Worked Problems on a Minibinder for a YwqK-Family Antitoxin

The target is a toxin-antitoxin system YwqK family antitoxin from Enterococcus, possibly one domain of it: MEDKQTDKILTKKYILEHGTNFEYLANGGKHGLEIVEFDENDNERVFTGLAYELYENGNLESYMFVRDGIKQGATVRFYSNGNIESISNMIDNVPEGKRIEYYENSAIKIEEERTGGFLMTFVKYDEDGNIIEEKKEPTDFDKMMVRKFG
The binder is an 81-residue minibinder, and its starting sequence is: MYYPGHPGRDIRVIFADFREEIKGMTREEKIEELKDLIANYEEVREMLAAGEASEVETEEYRYPEEILKNAVKIMTEDLLR

Here is the predicted structure of the unmutated complex.
Amino acid sequence: MEDKQTDKILTKKYILEHGTNFEYLANGGKHGLEIVEFDENDNERVFTGLAYELYENGNLESYMFVRDGIKQGATVRFYSNGNIESISNMIDNVPEGKRIEYYENSAIKIEEERTGGFLMTFVKYDEDGNIIEEKKEPTDFDKMMVRKFG
Amino acid sequence: MYYPGHPGRDIRVIFADFREEIKGMTREEKIEELKDLIANYEEVREMLAAGEASEVETEEYRYPEEILKNAVKIMTEDLLR
């Protein structure tokens, strides 16, 4: 099945036009757990919007959606050549649902499912698309971790 | 130890939530929970020591290991007050 998750990826042009470079943001707020921005007097306030990072060569390193300092929605990372490295989903700063990691040549490397930030299932592939490792279902230990800390 | 770049949830949030959760427990409940936490901590350490986990699982299980280690420390400190 063709992977359609990349259909929703924002372009570099859009990100640079509408986003905020993380060099102007920081981790702050209560216990350093919120993404913050600074006003003209260096007072911090929680950030809402699109944030991004750049490699030295000017290509995107990452972007993320942020609401009230908290990651909400897609978080996408890139290799320095511009190819996607990973796509993750965040709900209230917690990784939740499907995550896909790619090789530098854009072949799928790992497909995983997370609940409460914990890894439930995964399939790892080689660069030719052959499965080299997999975990088809969460273990009792994984379920305990979700129950206690998820 | 929390390690940067882990795709999971920020471990500091987990500890803050855990501290709030245990405020609602009786001392008897805390003692029973501490026993469970210790058992689970030993389980993950045994999985890592056995070398039977895949490379992906080995990297991932350091995250639960750190969580359980600190949960044990938090509960012990609470019970000893």

Every structure and every binding outcome here is computed; none has been measured in a laboratory.

The site on the target combines a greasy patch with scattered charges. Phe118, Leu119 and Phe122 lie on strands, while Phe141, Met144, Met145 and Phe149 lie on helices. Around them sit Arg114, Lys124, Lys135 and Lys148, which are basic, and Glu133 and Asp142, which are acidic. Loops carrying His31 and Val94 lie at the edge. The binder meets this surface with an N-terminal loop and three helices. In each problem, a mutant is compared with the parent sequence, the best design so far, and replaces it only if predicted to bind better.

Problem 1. Does I67V, on binder helix 3, compromise binding relative to the parent sequence?

Solution. Yes, predicted binding is compromised badly. Ile67 packs on the target's Phe118, Met145 and Phe149; Val67 keeps only the last two. The pose shifts, and the binder's Pro7 leaves Arg114. The shorter side chain probably fills the greasy patch less well.

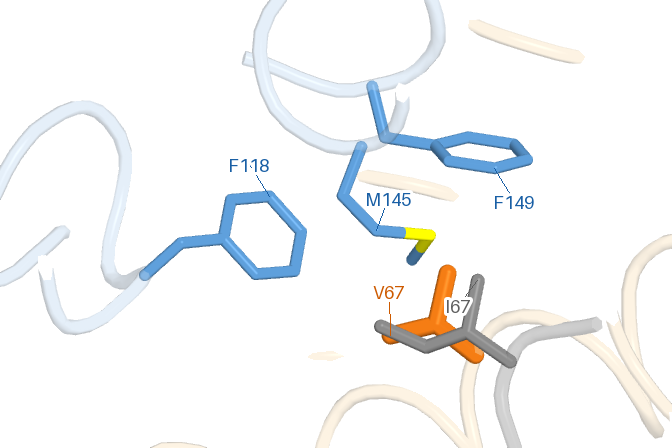
Close-up of I67V with target residues Phe118, Met145 and Phe149; the old side chain is gray, the new one orange and the target blue. Throughout, dashed lines are the polar contacts of just the one model drawn; only those that persist from model to model count as bonds in the text.

Problem 2. Does E60K, also on helix 3, disrupt the binder's association with the target?

Solution. Yes, the predicted association is severely disrupted. Glu60 forms a salt bridge with the target's Arg114 and packs on Leu119. Lys60 still reaches Leu119 and pairs with Asp142, but it sits near Lys135, a like charge. The pose shifts and Pro7 loses Arg114. The new salt bridge apparently does not repay the loss of the old one.

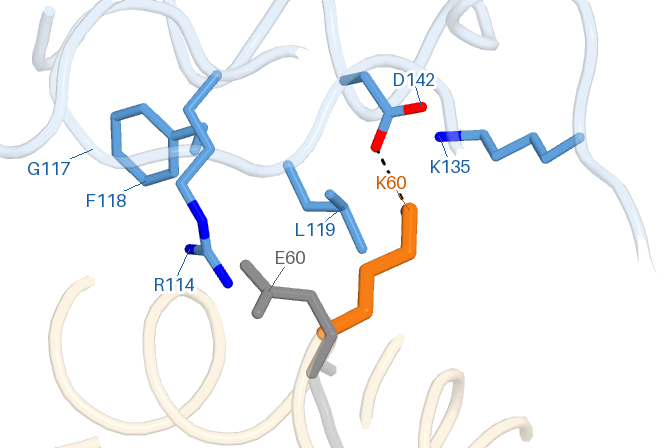
Close-up of E60K, with target residues including Arg114, Leu119, Lys135 and Asp142.

Problem 3. Could you kindly advise me whether E43Q + V44Q, on helix 2, weakens or strengthens the grip of this binder on the target?

Solution. Neither; the predicted grip is essentially unchanged. Both original residues pack on the target's Phe141. Gln44 still does, whereas Gln43 has no steady contact. Met47 also leaves Phe141, and Pro7 leaves Arg114. These losses would suggest some harm, so the contacts do not explain the tie.

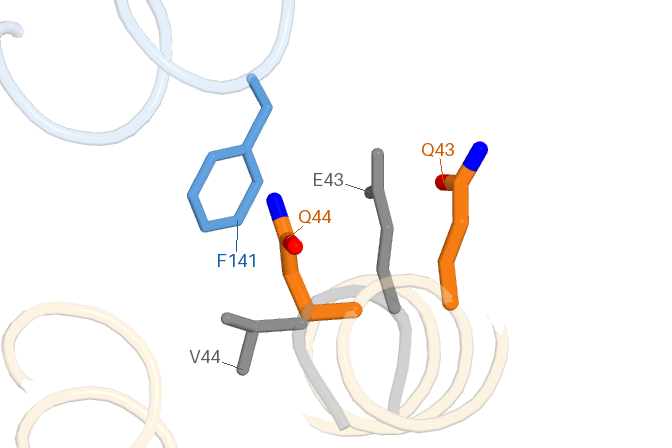
Close-up of E43Q and V44Q beside the target's Phe141.

Problem 4. Does I14L + E60K, on helices 1 and 3, compromise binding relative to the parent sequence?

Solution. Yes, a large loss is predicted. Leu14 packs on the target's Phe149 just as Ile14 does. Lys60 again trades the Arg114 salt bridge for one with Asp142, close to Lys135, and the pose shifts. Because E60K is similarly damaging alone, the charge reversal is the likelier cause, though the share due to I14L is not isolated.

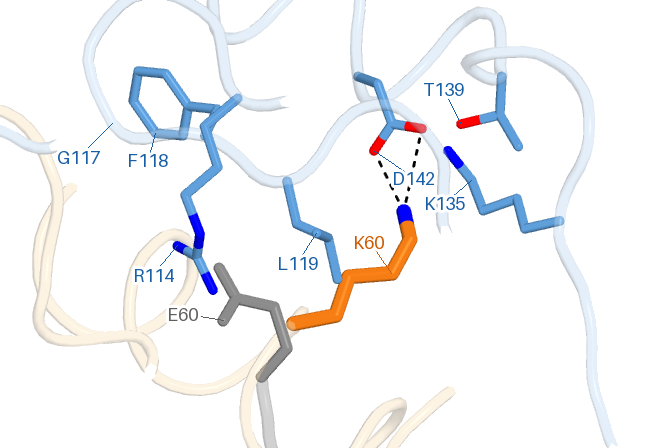
Close-up of E60K in the I14L + E60K mutant, with target residues including Arg114, Lys135 and Asp142.

Problem 5. Does R12S + F18H, both on helix 1, disrupt the binder's association with the target?

Solution. Yes, association is predicted to be strongly disrupted. The side chain of Arg12 hydrogen-bonds to the backbone of the target's His31; Ser12 only grazes Leu33. Phe18 packs on Phe149, which His18 scarcely meets. The pose shifts, and Pro7 and Asp10 lose their contacts. Smaller or more polar side chains probably reach and cover less here, but the two effects cannot be separated.

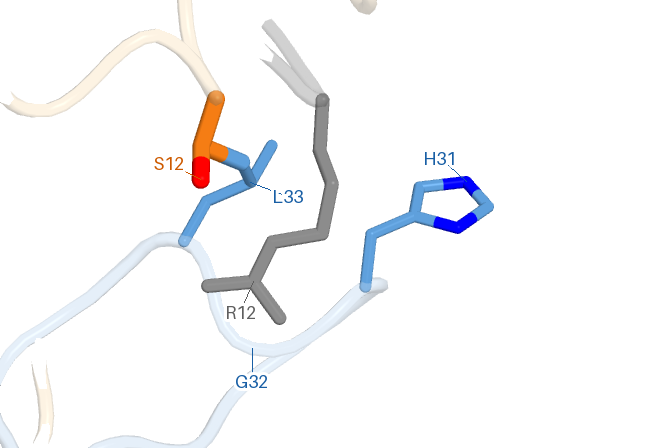
Close-up of R12S with target residues His31, Gly32 and Leu33.

Problem 6. Could you kindly advise me whether L37D + L68I, on helices 2 and 3, weakens or strengthens the grip of this binder on the target?

Solution. Neither, according to the prediction. Leu37 gives up its packing on the target's Phe149, and Asp37 gains a salt bridge with Lys148. Ile68 keeps Phe141 and Met145 but loses Phe149. The new charge pair may offset the lost greasy contact.

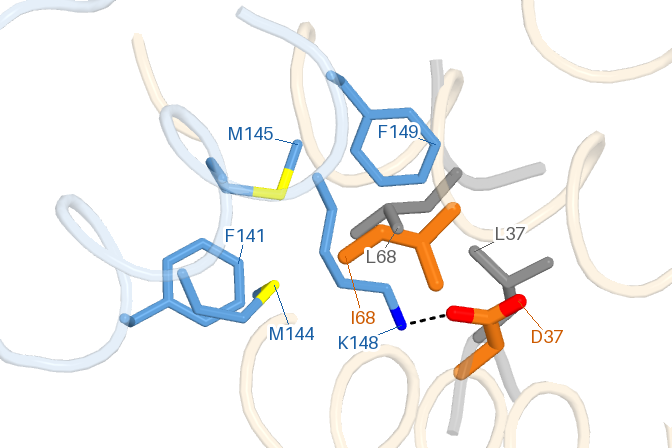
Close-up of L37D and L68I, with target residues including Phe141, Met145, Lys148 and Phe149.

Problem 7. Does E57K, on helix 3, compromise binding relative to the parent sequence?

Solution. Yes, binding is predicted to be weaker. Glu57 packs on the target's Phe122. Lys57 gives that up and makes only a marginal contact with Glu133. Opposite charges alone do not rescue the mutant, perhaps because the approach is too slight to replace the packing.

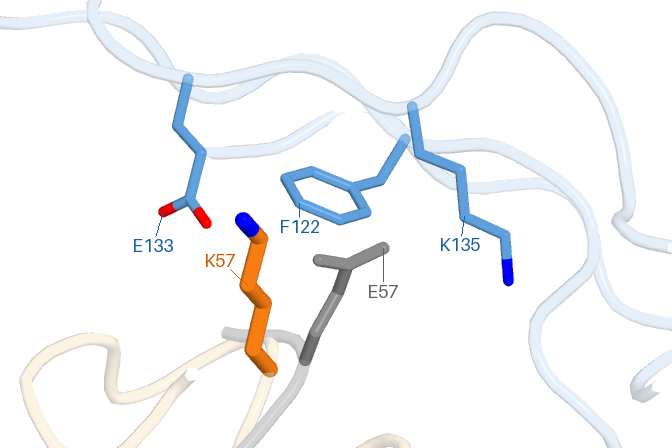
Close-up of E57K with target residues Phe122, Glu133 and Lys135.

Problem 8. Does A16L, on helix 1, disrupt the binder's association with the target?

Solution. No, association is predicted to be promoted, and this mutant becomes the parent sequence. Ala16 has no steady contact, while Leu16 packs on the target's His31. In exchange, Asp10 loses its packing on Leu33 and Arg12 its hydrogen bond to the His31 backbone. The larger nonpolar side chain probably covers surface that alanine leaves bare.

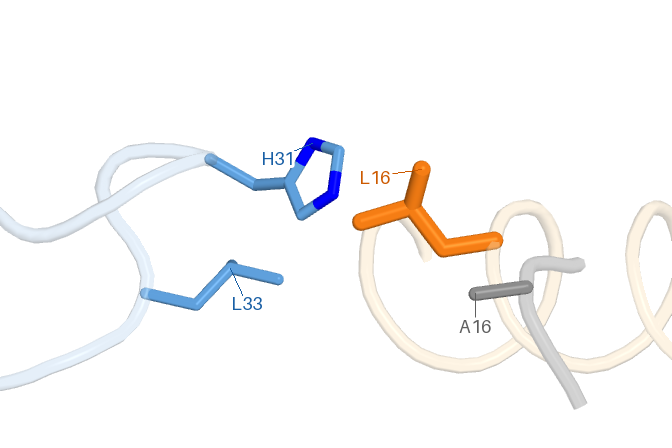
Close-up of A16L with target residues His31 and Leu33.

Problem 9. Could you kindly advise me whether Y2F, in the N-terminal loop, weakens or strengthens the grip of this binder on the target?

Solution. Neither; the grip is predicted to stay the same. Tyr2 has no steady contact, and Phe2 merely brushes the target's Asn27. Removing a hydroxyl that does no visible work would be expected to change little.

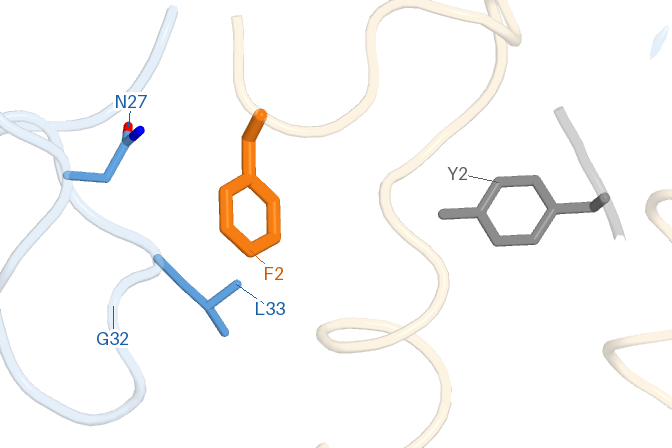
Close-up of Y2F, the old binder laid onto the new pose, with target residues Asn27, Gly32 and Leu33.

Problem 10. Does R9L + D10W, in the same loop, compromise binding relative to the parent sequence?

Solution. No, it is predicted to match it. Arg9 packs on the target's Val94 and its side chain hydrogen-bonds to the Phe149 backbone; Leu9 has only glancing contacts. Trp10, replacing an Asp10 that hardly meets Leu33, packs on Val94, Pro95, Gly117 and Phe118. The pose shifts, however, and Pro7 leaves Arg99 and Arg114. The large aromatic's gains may simply balance the losses.

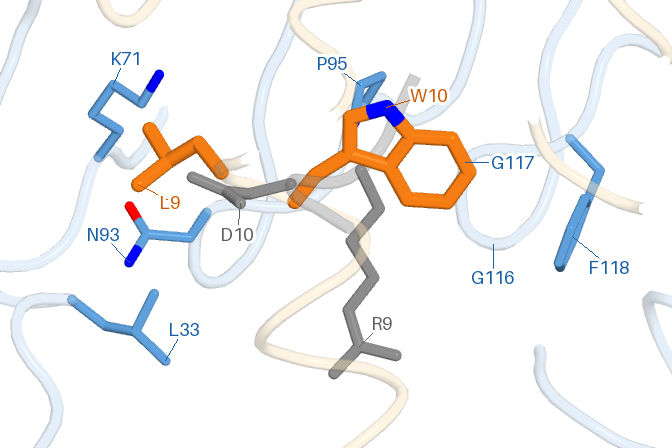
Close-up of R9L and D10W, with target residues including Leu33, Pro95, Gly117 and Phe118.

Problem 11. Does Y3F, again in the loop, disrupt the binder's association with the target?

Solution. No, the predicted association is unaffected. Neither Tyr3 nor Phe3 has a steady contact with the target, so a neutral result is what the contacts would suggest.

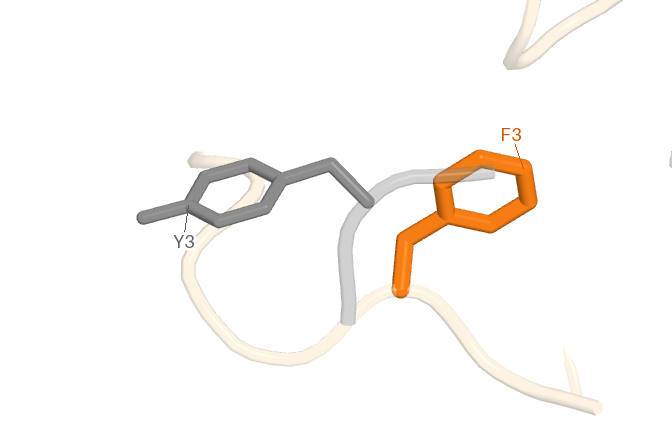
Close-up of Y3F, the old binder laid onto the new pose, with no target residue close enough to be drawn.

Problem 12. Could you kindly advise me whether L16N, on helix 1, weakens or strengthens the grip of this binder on the target?

Solution. It weakens it, by prediction. Leu16 packs on the target's His31; Asn16 loses that contact and only skims Leu33. A polar, shorter side chain is probably a poor substitute here, in keeping with the gain predicted when leucine replaces alanine.

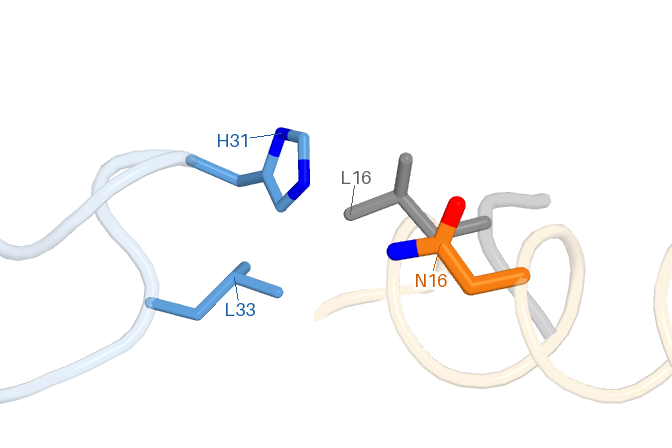
Close-up of L16N with target residues His31 and Leu33.

Problem 13. Does P4R + V13E, in the loop and on helix 1, compromise binding relative to the parent sequence?

Solution. No, it is a predicted improvement, and the double mutant becomes the parent sequence. The contacts hardly show why. Position 4 has no steady contact before or after, and Glu13 packs on the target's Leu33 as Val13 does. Farther away, Glu57 rather than Glu55 now lies near Glu133, a like charge. Neither substitution can be credited separately.

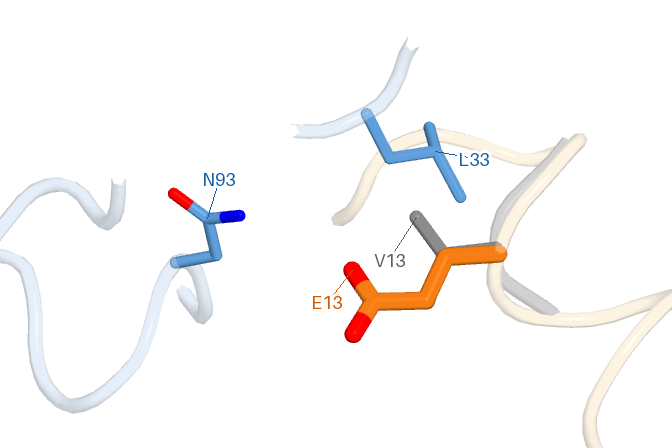
Close-up of V13E with target residues Leu33 and Asn93.

Problem 14. Does D36E, on helix 2, disrupt the binder's association with the target?

Solution. No, association is predicted to hold steady. Asp36 barely meets the target's Lys148, while the longer Glu36 forms a salt bridge with it. Elsewhere, Ser54 loses its hydrogen bond to Glu133, though the backbones of Glu55 and Val56 now bond to that residue. The gain at Lys148 may be too small to register.

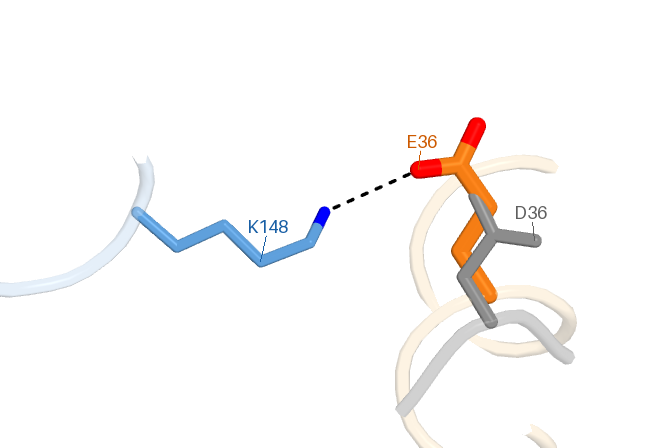
Close-up of D36E beside the target's Lys148.

Problem 15. Could you kindly advise me whether F18V + Y61H, on helices 1 and 3, weakens or strengthens the grip of this binder on the target?

Solution. It weakens it greatly, by prediction. Val18 still packs on the target's Phe149, as Phe18 does, but His61 loses Tyr61's packing on Phe141. The pose shifts, and Pro7, Arg12 and Glu43 lose contacts too. Reduced aromatic and greasy surface is a plausible cause, with the two substitutions' shares unresolved.

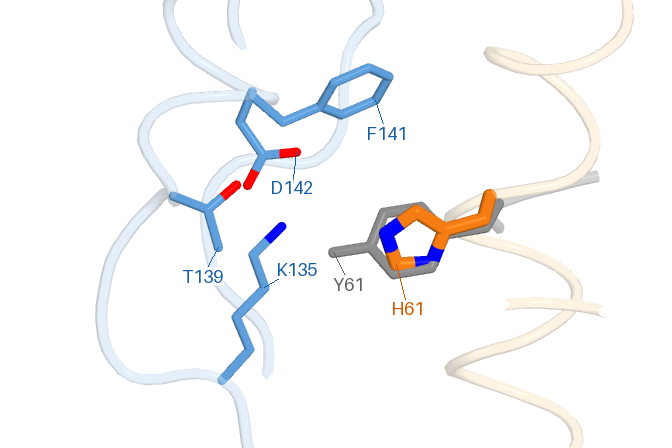
Close-up of Y61H with target residues Lys135, Thr139, Phe141 and Asp142.

Problem 16. Does G8T, in the N-terminal loop, compromise binding relative to the parent sequence?

Solution. Yes, it is predicted to bind less well. Gly8 lies lightly against the target's Pro95, Arg114 and Gly117; Thr8 touches only Asn93 and Pro95, again lightly. Neighbouring Pro7 loses Arg114. The added bulk may keep the loop from settling as closely.

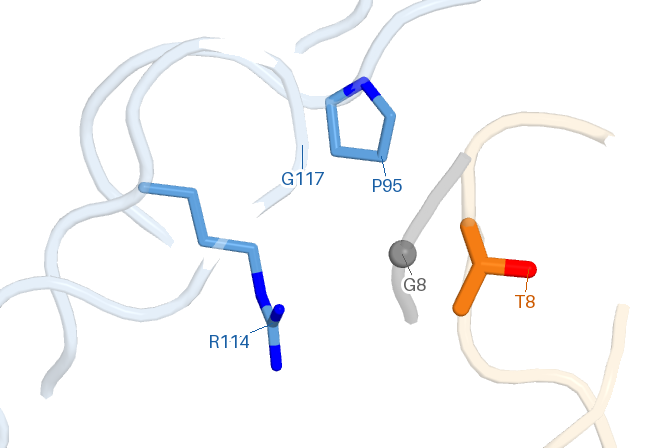
Close-up of G8T with target residues Pro95, Arg114 and Gly117.

Problem 17. Does A71K, on helix 3, disrupt the binder's association with the target?

Solution. Yes, drastically, by prediction. Ala71 packs on the target's Phe149. With Lys71 the modelled complex is too uncertain for its contacts to be read. A long, charged side chain is probably ill suited to a place where a small nonpolar one meets an aromatic ring.

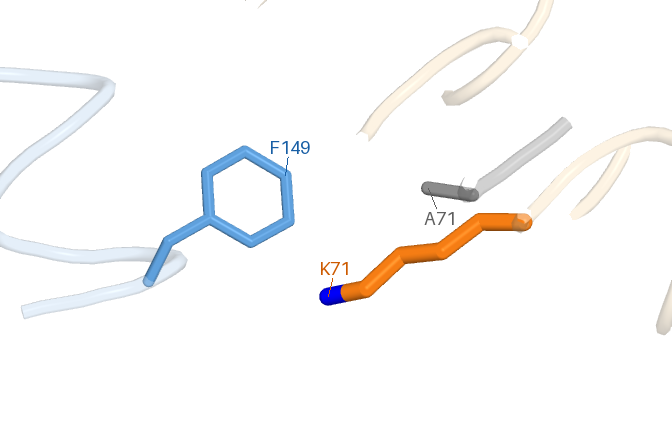
Close-up of A71K beside the target's Phe149.

Problem 18. Could you kindly advise me whether P64K, on helix 3, weakens or strengthens the grip of this binder on the target?

Solution. It strengthens it, by prediction, and the mutant becomes the parent sequence. Pro64 packs on the target's Phe141 and Met145. Lys64 keeps both, adds Phe118 and forms a salt bridge with Asp142, despite lying near Lys135. Tyr2 gains Met64 and Asp36 pairs with Lys148, while Glu13 leaves Leu33. Unlike E60K, this substitution gains the Asp142 pairing without giving up a salt bridge, which may be why it fares better.

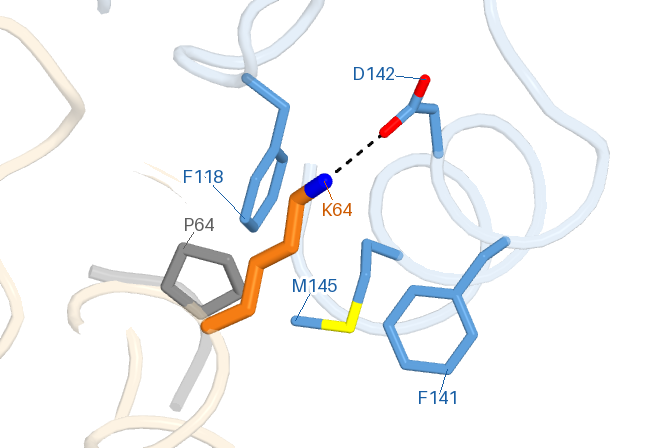
Close-up of P64K with target residues Phe118, Phe141, Asp142 and Met145.

Problem 19. Does I67W + L68M, on helix 3, compromise binding relative to the parent sequence?

Solution. Yes, a severe loss is predicted. Trp67 keeps the target's Phe149 but loses Phe118 and Met145, and Met68 loses Phe141. Ile14 and Leu37 also leave Phe149. The bulky tryptophan probably fits the patch poorly, though the part played by Met68 is not isolated.

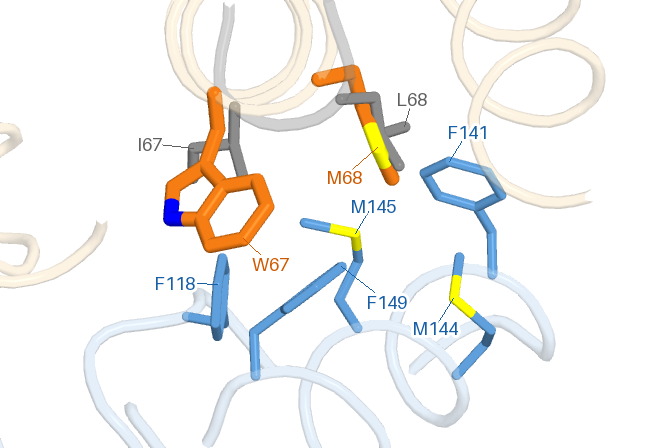
Close-up of I67W and L68M, with target residues including Phe118, Phe141, Met145 and Phe149.

The best design is therefore the parent sequence from Problem 18, carrying A16L, P4R + V13E and P64K, and it is predicted to bind far better than the starting sequence: MYYRGHPGRDIREIFLDFREEIKGMTREEKIEELKDLIANYEEVREMLAAGEASEVETEEYRYKEEILKNAVKIMTEDLLR

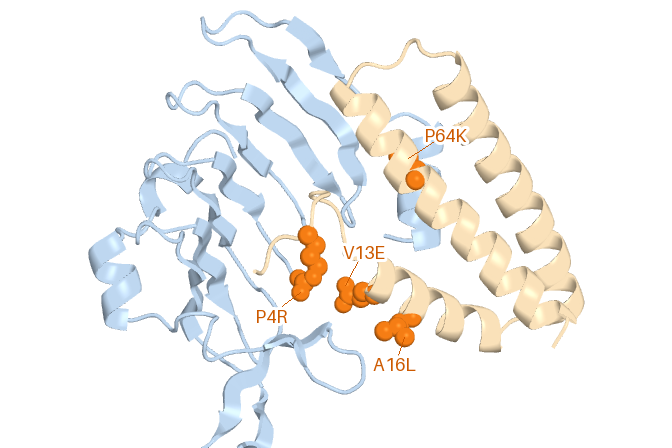
The whole final complex, target pale blue and binder pale orange, with the side chains that differ from the start as orange spheres.

What, then, does this target want from a binder? The predictions favor a nonpolar core on helix 3 against Phe118, Phe141, Met145 and Phe149. Position 67 suits isoleucine: valine fares much worse, and so does tryptophan, though the latter is tried only alongside L68M. Position 71 favors small alanine over lysine. On helix 1, leucine at 16 is preferred to alanine or asparagine, and phenylalanine at 18 looks worth keeping, though both of its replacements come with a second substitution.

Charge depends on place. Position 60 wants an acid facing Arg114, and position 57 favors glutamate over lysine. Position 64 accepts lysine, which can reach Asp142 while still packing on its greasy neighbours. In the loop, glycine at 8 is better left small. Tyr2, Tyr3 and Asp36 tolerate the close relatives tried, and helix 2 tolerates E43Q + V44Q. The benefit of P4R + V13E remains unexplained and undivided. The changes to avoid are those that reverse the charge at 60, put lysine at 71, or alter the size of the side chain at 67.